Student: The target is a DinB-like domain-containing protein from Bacteroidota.

Target sequence: MNKEAIIISIEHAYQNLINCIEGLDEHAFLMAAEGKWSAGKQLDHMIKSVAPVNMAMGLPNFIPALLFGKANRPSKTYEELVAKYKSKLAAGGKAPAKFEPPFISFENKSKLIARLNGLVQSVCKKIGRRTEESLDKTILPHPLLGKLTLREMLYFTAYHAAHHQASIEQAIATNEKITT

Starting minibinder: MNEYARAYAEYIVDSLENNPDLDGIRAEAADIVLDAVDELDEILGNGEDDDGLAEAVREVRRRLRRLQ

Folding the sequences together gives this model.
Amino acid sequence: MNKEAIIISIEHAYQNLINCIEGLDEHAFLMAAEGKWSAGKQLDHMIKSVAPVNMAMGLPNFIPALLFGKANRPSKTYEELVAKYKSKLAAGGKAPAKFEPPFISFENKSKLIARLNGLVQSVCKKIGRRTEESLDKTILPHPLLGKLTLREMLYFTAYHAAHHQASIEQAIATNEKITT
Amino acid sequence: MNEYARAYAEYIVDSLENNPDLDGIRAEAADIVLDAVDELDEILGNGEDDDGLAEAVREVRRRLRRLQ
């Protein structure tokens, strides 16, 4: 995907996630199956996932190049990156328990949604300022996927929203069947 | 510790503090990274909230200022 398509993909994925969470009442926002995160915890997790991408997108290219080197391979396609992520999750590469989000009250829902939206708007603005070459040459470490190009990191950022939205929707659907 | 924001911030700061390849430019690199951290802090509400992400950002800023 070129940078314009990436912006559209990120905007759509995060608007869909935000609409999903906005529509939750207090019970749906706070509920969690044993060993699963509530929608509130997942919202906090998403903010913490986008914040460092937003910061890194604001750095001139020589800073990441000094810290992490430059890319020595082409960027994966979106489908290749998503397949790698799914493979790592299936192999048990989930976030360690020490990264569990804190309890998120329902009163904080609107504030956290505004925070996530602000981060996403800033990321998309920064994508527009970058060249296509910059997206392929700059690398950042990812805690699960290893060193990624910025393009690959942005593919992850788009998919990650859809992944967590599906998790929230599945939890709600399962609870409705149990309570009927 | 926040998994992504803190991990990224600590990794960048540790690299700036301890990488010998940065000798002679460390203070300038810290200034540039500090500007990006300050922008992030503004988006997050300038530390008005006492949560783990805001605390991580304040710690990173403090360490970067020591490298200036």

Tutor: Every structure and outcome here comes from a computed prediction rather than a measurement.

Student: Binder I12 rests on target L67 and F68, and binder L40 on target A51. Is predicted binding diminished in the I12L+L40Y mutant?

Tutor: Yes, greatly diminished, and the binder has no reliable placement on the target. Either substitution could spoil the fit, but this mutant cannot separate them.

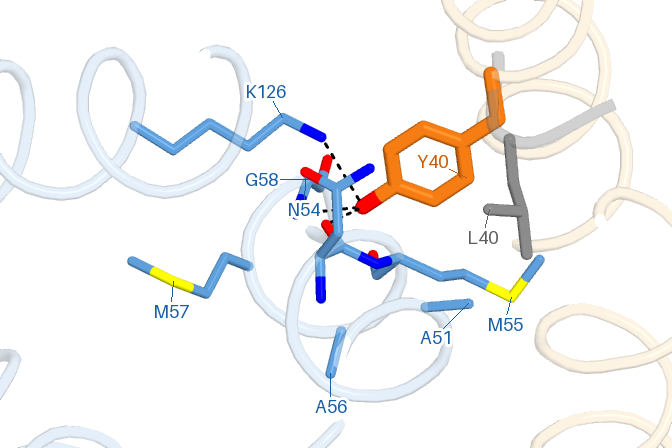
Binder L40Y near target A51, N54 and M55, with the old side chain gray, the new one orange and target residues blue. Dashes in these pictures mark polar contacts in a single prediction; the text follows the consensus of the predictions, so the two can differ.

Student: Is L40Y alone, changing just the leucine against target A51, an upgrade over the starting design?

Tutor: No, it's a predicted downgrade, though milder than the pair. Its placement is also uncertain. Tyrosine is larger and more polar than leucine, and may not fit against the target's helix.

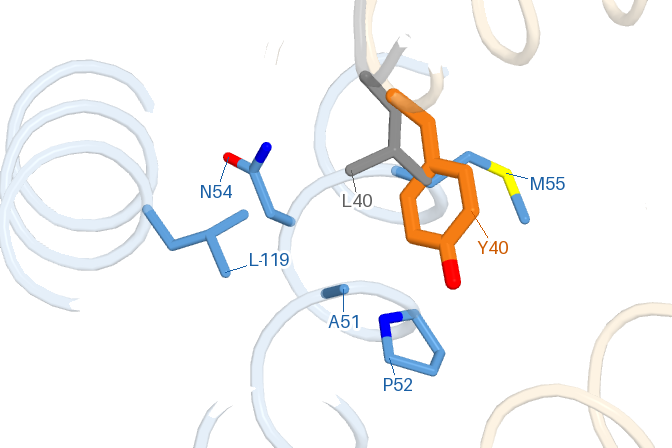
Binder L40Y with target A51, P52, M55 and L119.

Student: Binder Y8 touches target P52, L140 and P141 and hydrogen-bonds to the P141 backbone, while binder Y11 touches target F68 and P141. Would Y8F+Y11W be a stronger or weaker candidate?

Tutor: Neither; it seems equivalent in the prediction. Binder F8 loses the hydrogen bond and lies against target P52, M55 and A56, while binder W11 keeps the old partners. Different aromatic rings can apparently cover this nonpolar patch.

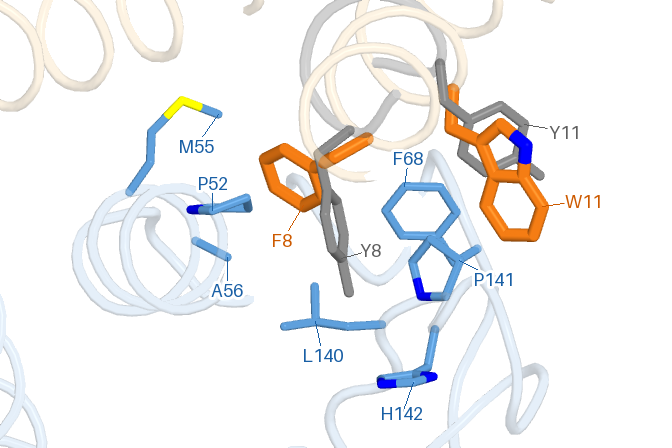
Binder Y8F+Y11W with target P52, M55, F68 and P141.

Student: Binder E3 leans on target F99, and binder L16 on target L67. Does E3L+L16Q diminish predicted binding?

Tutor: Yes, sharply, and no dependable complex emerges. Polar glutamine may be a poor partner for the target's leucine, though the loss of the binder's glutamate could also matter.

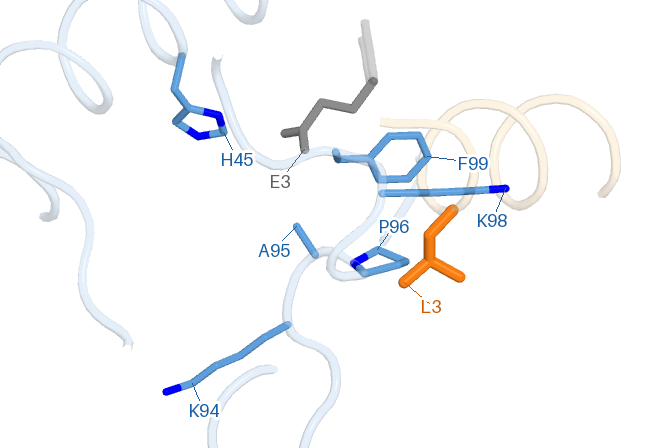
Binder E3L, overlaid on the earlier design's pose, near target H45, K98 and F99.

Student: In the binder's third helix, I43 touches target G118 and L119. Binder L44 touches target R115 and L119, and its backbone hydrogen-bonds to that arginine. Is I43F+L44Q an upgrade?

Tutor: No, it's a large predicted downgrade, with no trustworthy contacts to inspect. Phenylalanine may crowd the target's helix, or glutamine may remove useful hydrophobic packing.

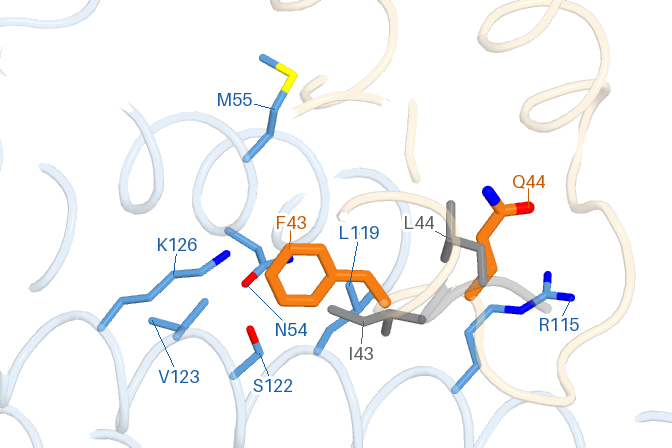
Binder I43F+L44Q, overlaid on the earlier pose, near target R115, L119 and S122.

Student: Would L16I+L40I, changing the binder leucines on target L67 and A51 respectively, make a stronger or weaker candidate?

Tutor: Weaker, the prediction suggests, and its position on the target is unclear. Isoleucine is similarly hydrophobic but branches closer to the backbone, so shape probably matters at one or both sites.

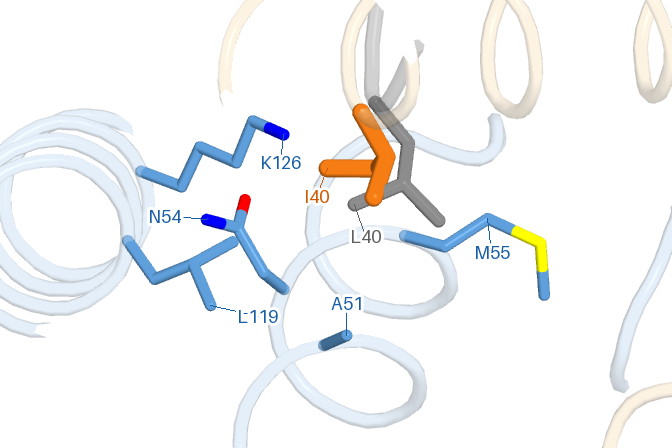
Binder L40I with target A51, M55 and L119.

Student: Is predicted binding diminished by I12L alone, at the binder residue against target L67 and F68?

Tutor: No, it is about the same. Binder L12 keeps target F68 and trades L67 for M55, plausibly an even exchange of nonpolar contacts in this setting.

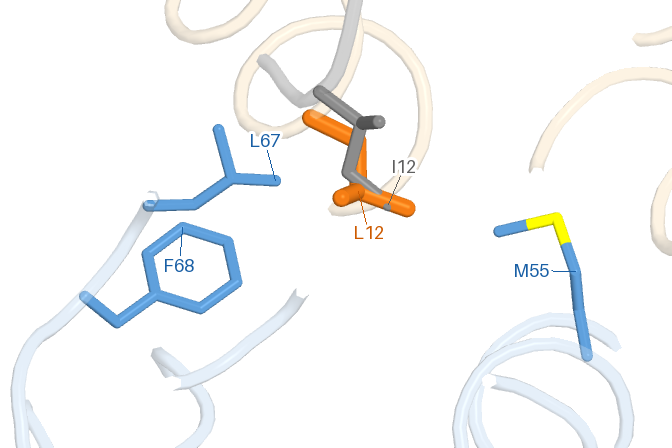
Binder I12L with target M55, L67 and F68.

Student: Is Y8F alone an upgrade? It replaces the binder tyrosine that hydrogen-bonds to the backbone of target P141.

Tutor: No, it's a predicted sideways move. Binder F8 touches target P52, A56 and P141 without that bond, which suggests the hydroxyl is dispensable here.

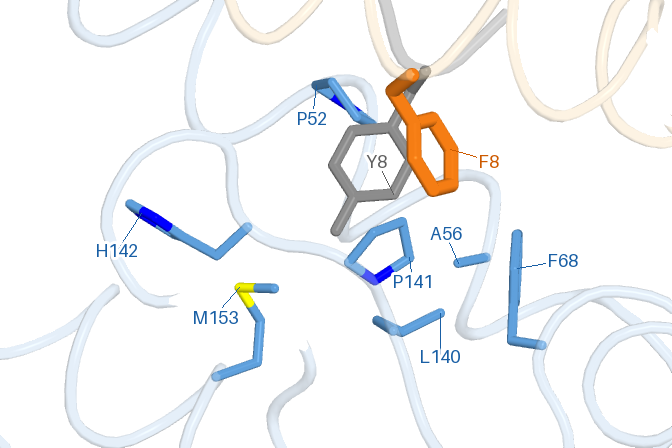
Binder Y8F with target P52, A56, L140 and P141.

Student: Binder Y8 sits among target P52, L140 and P141, and binder A36 meets target L59. Would Y8Q+A36K be stronger or weaker?

Tutor: Much weaker, by prediction, with no settled binding arrangement. Glutamine gives up the aromatic surface, and lysine puts a long, charged chain beside a leucine. Either could be costly.

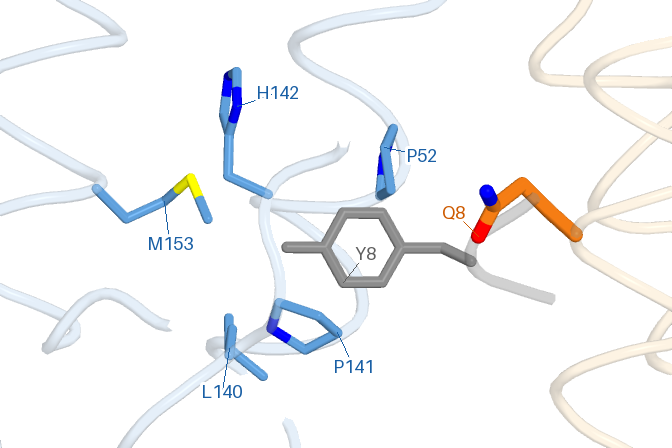
Binder Y8Q, overlaid on the earlier pose, near target P52, L140 and P141.

Student: Y8Q+E48D replaces that same tyrosine along with binder E48, a loop residue with no consistent target contact. Is predicted binding diminished?

Tutor: Yes, severely, and again the placement is unreliable. Since E48D is a conservative change, suspicion falls on losing the ring at binder position 8, although Y8Q is not isolated.

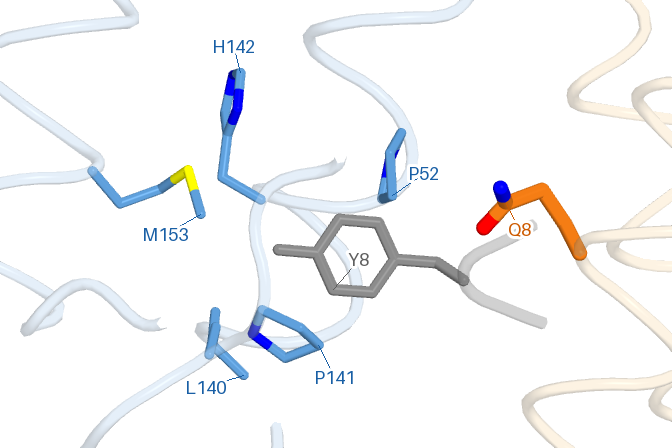
Binder Y8Q, overlaid on the earlier pose, with target P52, P141, H142 and M153.

Student: Binder I43 lies against target G118 and L119, and binder D49 forms salt bridges with target K111 and R115. Is I43P+D49N an upgrade?

Tutor: No, it's a steep predicted downgrade, without a credible complex. Proline lacks the backbone hydrogen a helix relies on and may distort the binder's third helix. Asparagine also removes a charge, so the blame cannot be assigned.

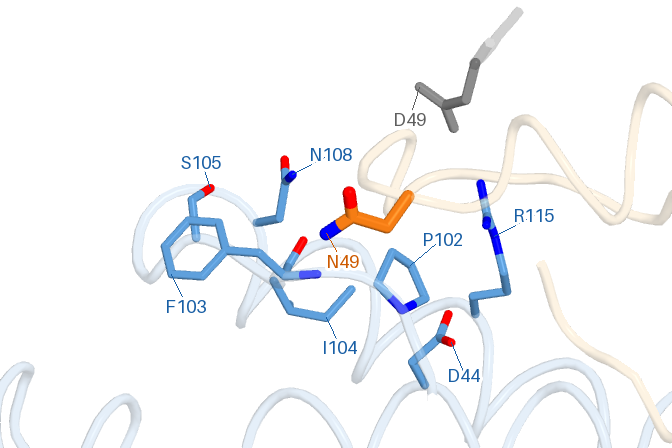
Binder D49N, overlaid on the earlier pose, near target D44, N108 and R115.

Student: Binder E39 forms a salt bridge with target K126. Would E39D be a stronger or weaker candidate?

Tutor: Neither; its predicted binding seems equivalent. Binder D39 has no lasting target contact, probably because it is shorter, so the bridge appears to contribute little. The starting sequence remains the best design so far.

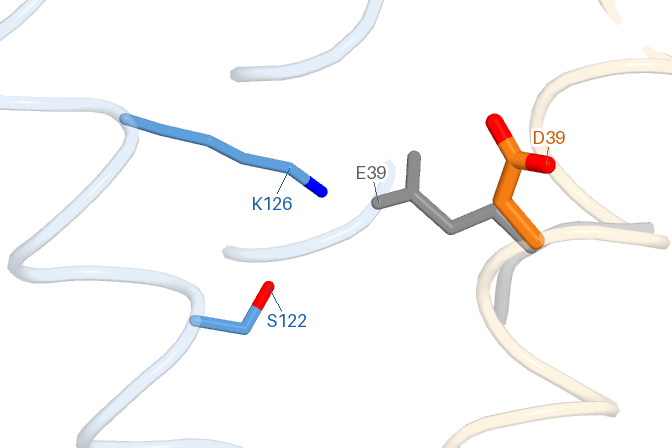
Binder E39D with target S122 and K126.

Student: L53, in the binder's fourth helix, touches target K48. Is predicted binding diminished in the L53Y mutant?

Tutor: No; it is enhanced. Binder Y53 lies against target I47, K48 and R115 and hydrogen-bonds to target D44. Binder D51 also gains a salt bridge with target K111. Tyrosine likely suits this charged area because its ring can cover the nonpolar stems of lysine and arginine while its hydroxyl reaches the aspartate. L53Y is carried forward.

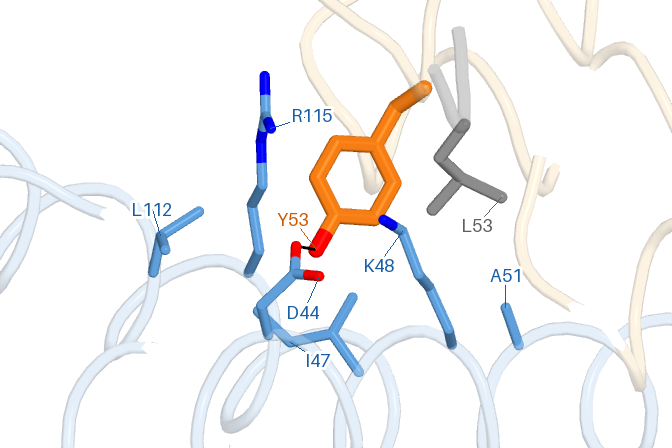
Binder L53Y with target D44, I47, K48 and R115.

Student: In that design, binder N2 only grazes target H45 and F99, and binder E39 still pairs with target K126. Is N2V+E39R an upgrade over the best design so far?

Tutor: No, it's a major predicted downgrade, leaving the binder's position in doubt. E39D suggests that merely losing the bridge is tolerable, so arginine's bulk or its repulsion of target K126 is a likelier cause. N2V may contribute too.

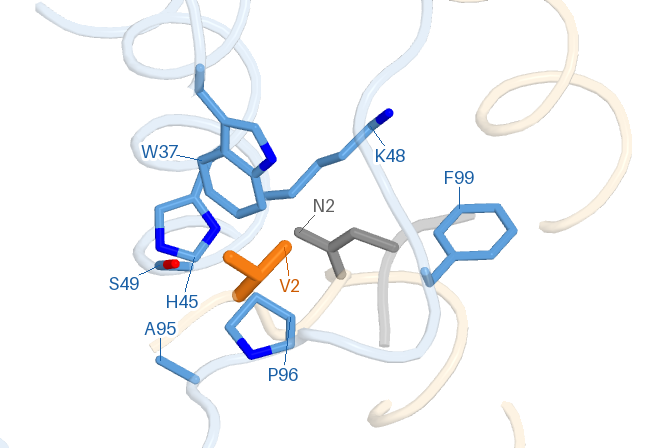
Binder N2V, overlaid on the earlier pose, near target H45, K48 and F99.

Student: Binder Y11 touches target F68 and P141, and binder D49 pairs with target K111 and R115. Would adding Y11W+D49N to the L53Y design make it stronger or weaker?

Tutor: Far stronger, it seems from the prediction, and both substitutions are kept. Binder W11 spans target P52, F68, L140 and P141, while binder N49 holds no regular contact. Elsewhere, binder A9 gains target P52 and M55, binder N19 hydrogen-bonds to the backbone of target L66, and binder Y53 loses target I47.

The larger ring plausibly fills the hydrophobic patch better. Yet Y8F+Y11W is neutral in the starting design, so context seems to matter, and neither substitution can take the credit alone.

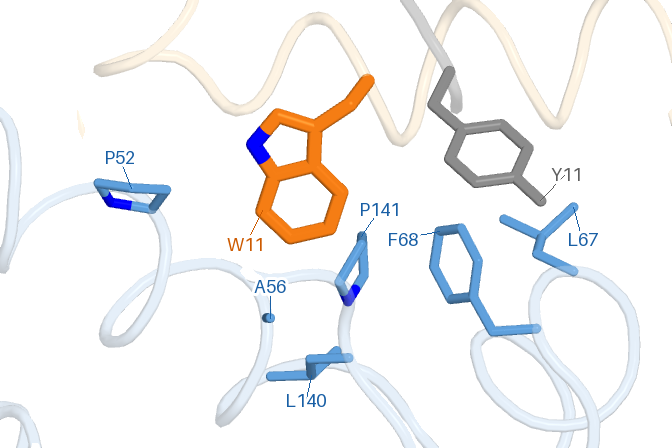
Binder Y11W with target P52, F68, L140 and P141.

Student: Binder I12 now rests on target F68. Does I12L diminish predicted binding in this design?

Tutor: Yes, drastically, although the same substitution is neutral in the starting design. No convincing complex forms, so contacts cannot explain the difference. Perhaps the neighboring binder W11 leaves less room for leucine to adjust.

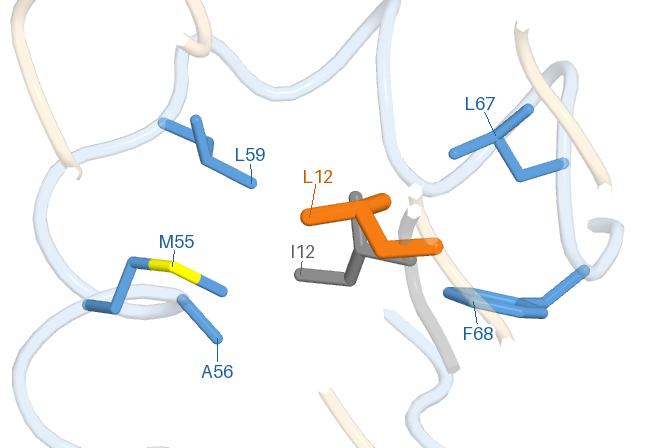
Binder I12L with target M55, L59, L67 and F68.

Student: Which design is best overall?

Tutor: The one carrying Y11W+D49N+L53Y. It is predicted to bind far better than the start, and its interface is modelled with confidence.

Final sequence: MNEYARAYAEWIVDSLENNPDLDGIRAEAADIVLDAVDELDEILGNGENDDGYAEAVREVRRRLRRLQ

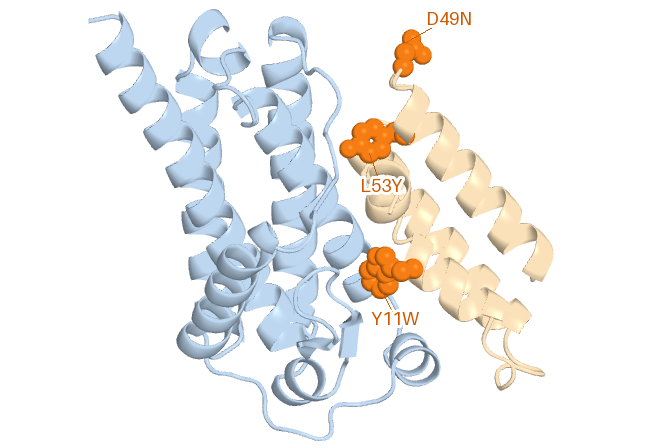
The whole final complex, with the target pale blue, the binder pale orange and the side chains of Y11W+D49N+L53Y as orange spheres.

Student: What does this target want from a binder?

Tutor: The predictions favor broad hydrophobic coverage, supported by well-placed hydrogen bonds. In the best design, a large aromatic at binder position 11 covers target P52, F68, L140 and P141, with isoleucine beside it at 12. Tyrosine at binder position 53 combines packing on target K48 with a bond to target D44. The binder's aliphatic L40, I43 and L44 cover target A51, M55, R115, G118 and L119. An aromatic at binder position 8 also looks useful in the starting design, though it is not among the final contacts.

The predictions argue against tyrosine at binder position 40, and against leucine at 12 in the final design. On the weaker evidence of paired substitutions, they also disfavor glutamine at 8, 16 or 44, isoleucine at 16 or 40, phenylalanine or proline at 43, and positive charge at 36 or 39. The salt bridges from binder positions 39 and 49 appear expendable. A substitution tolerated in one design needs checking again once other positions change.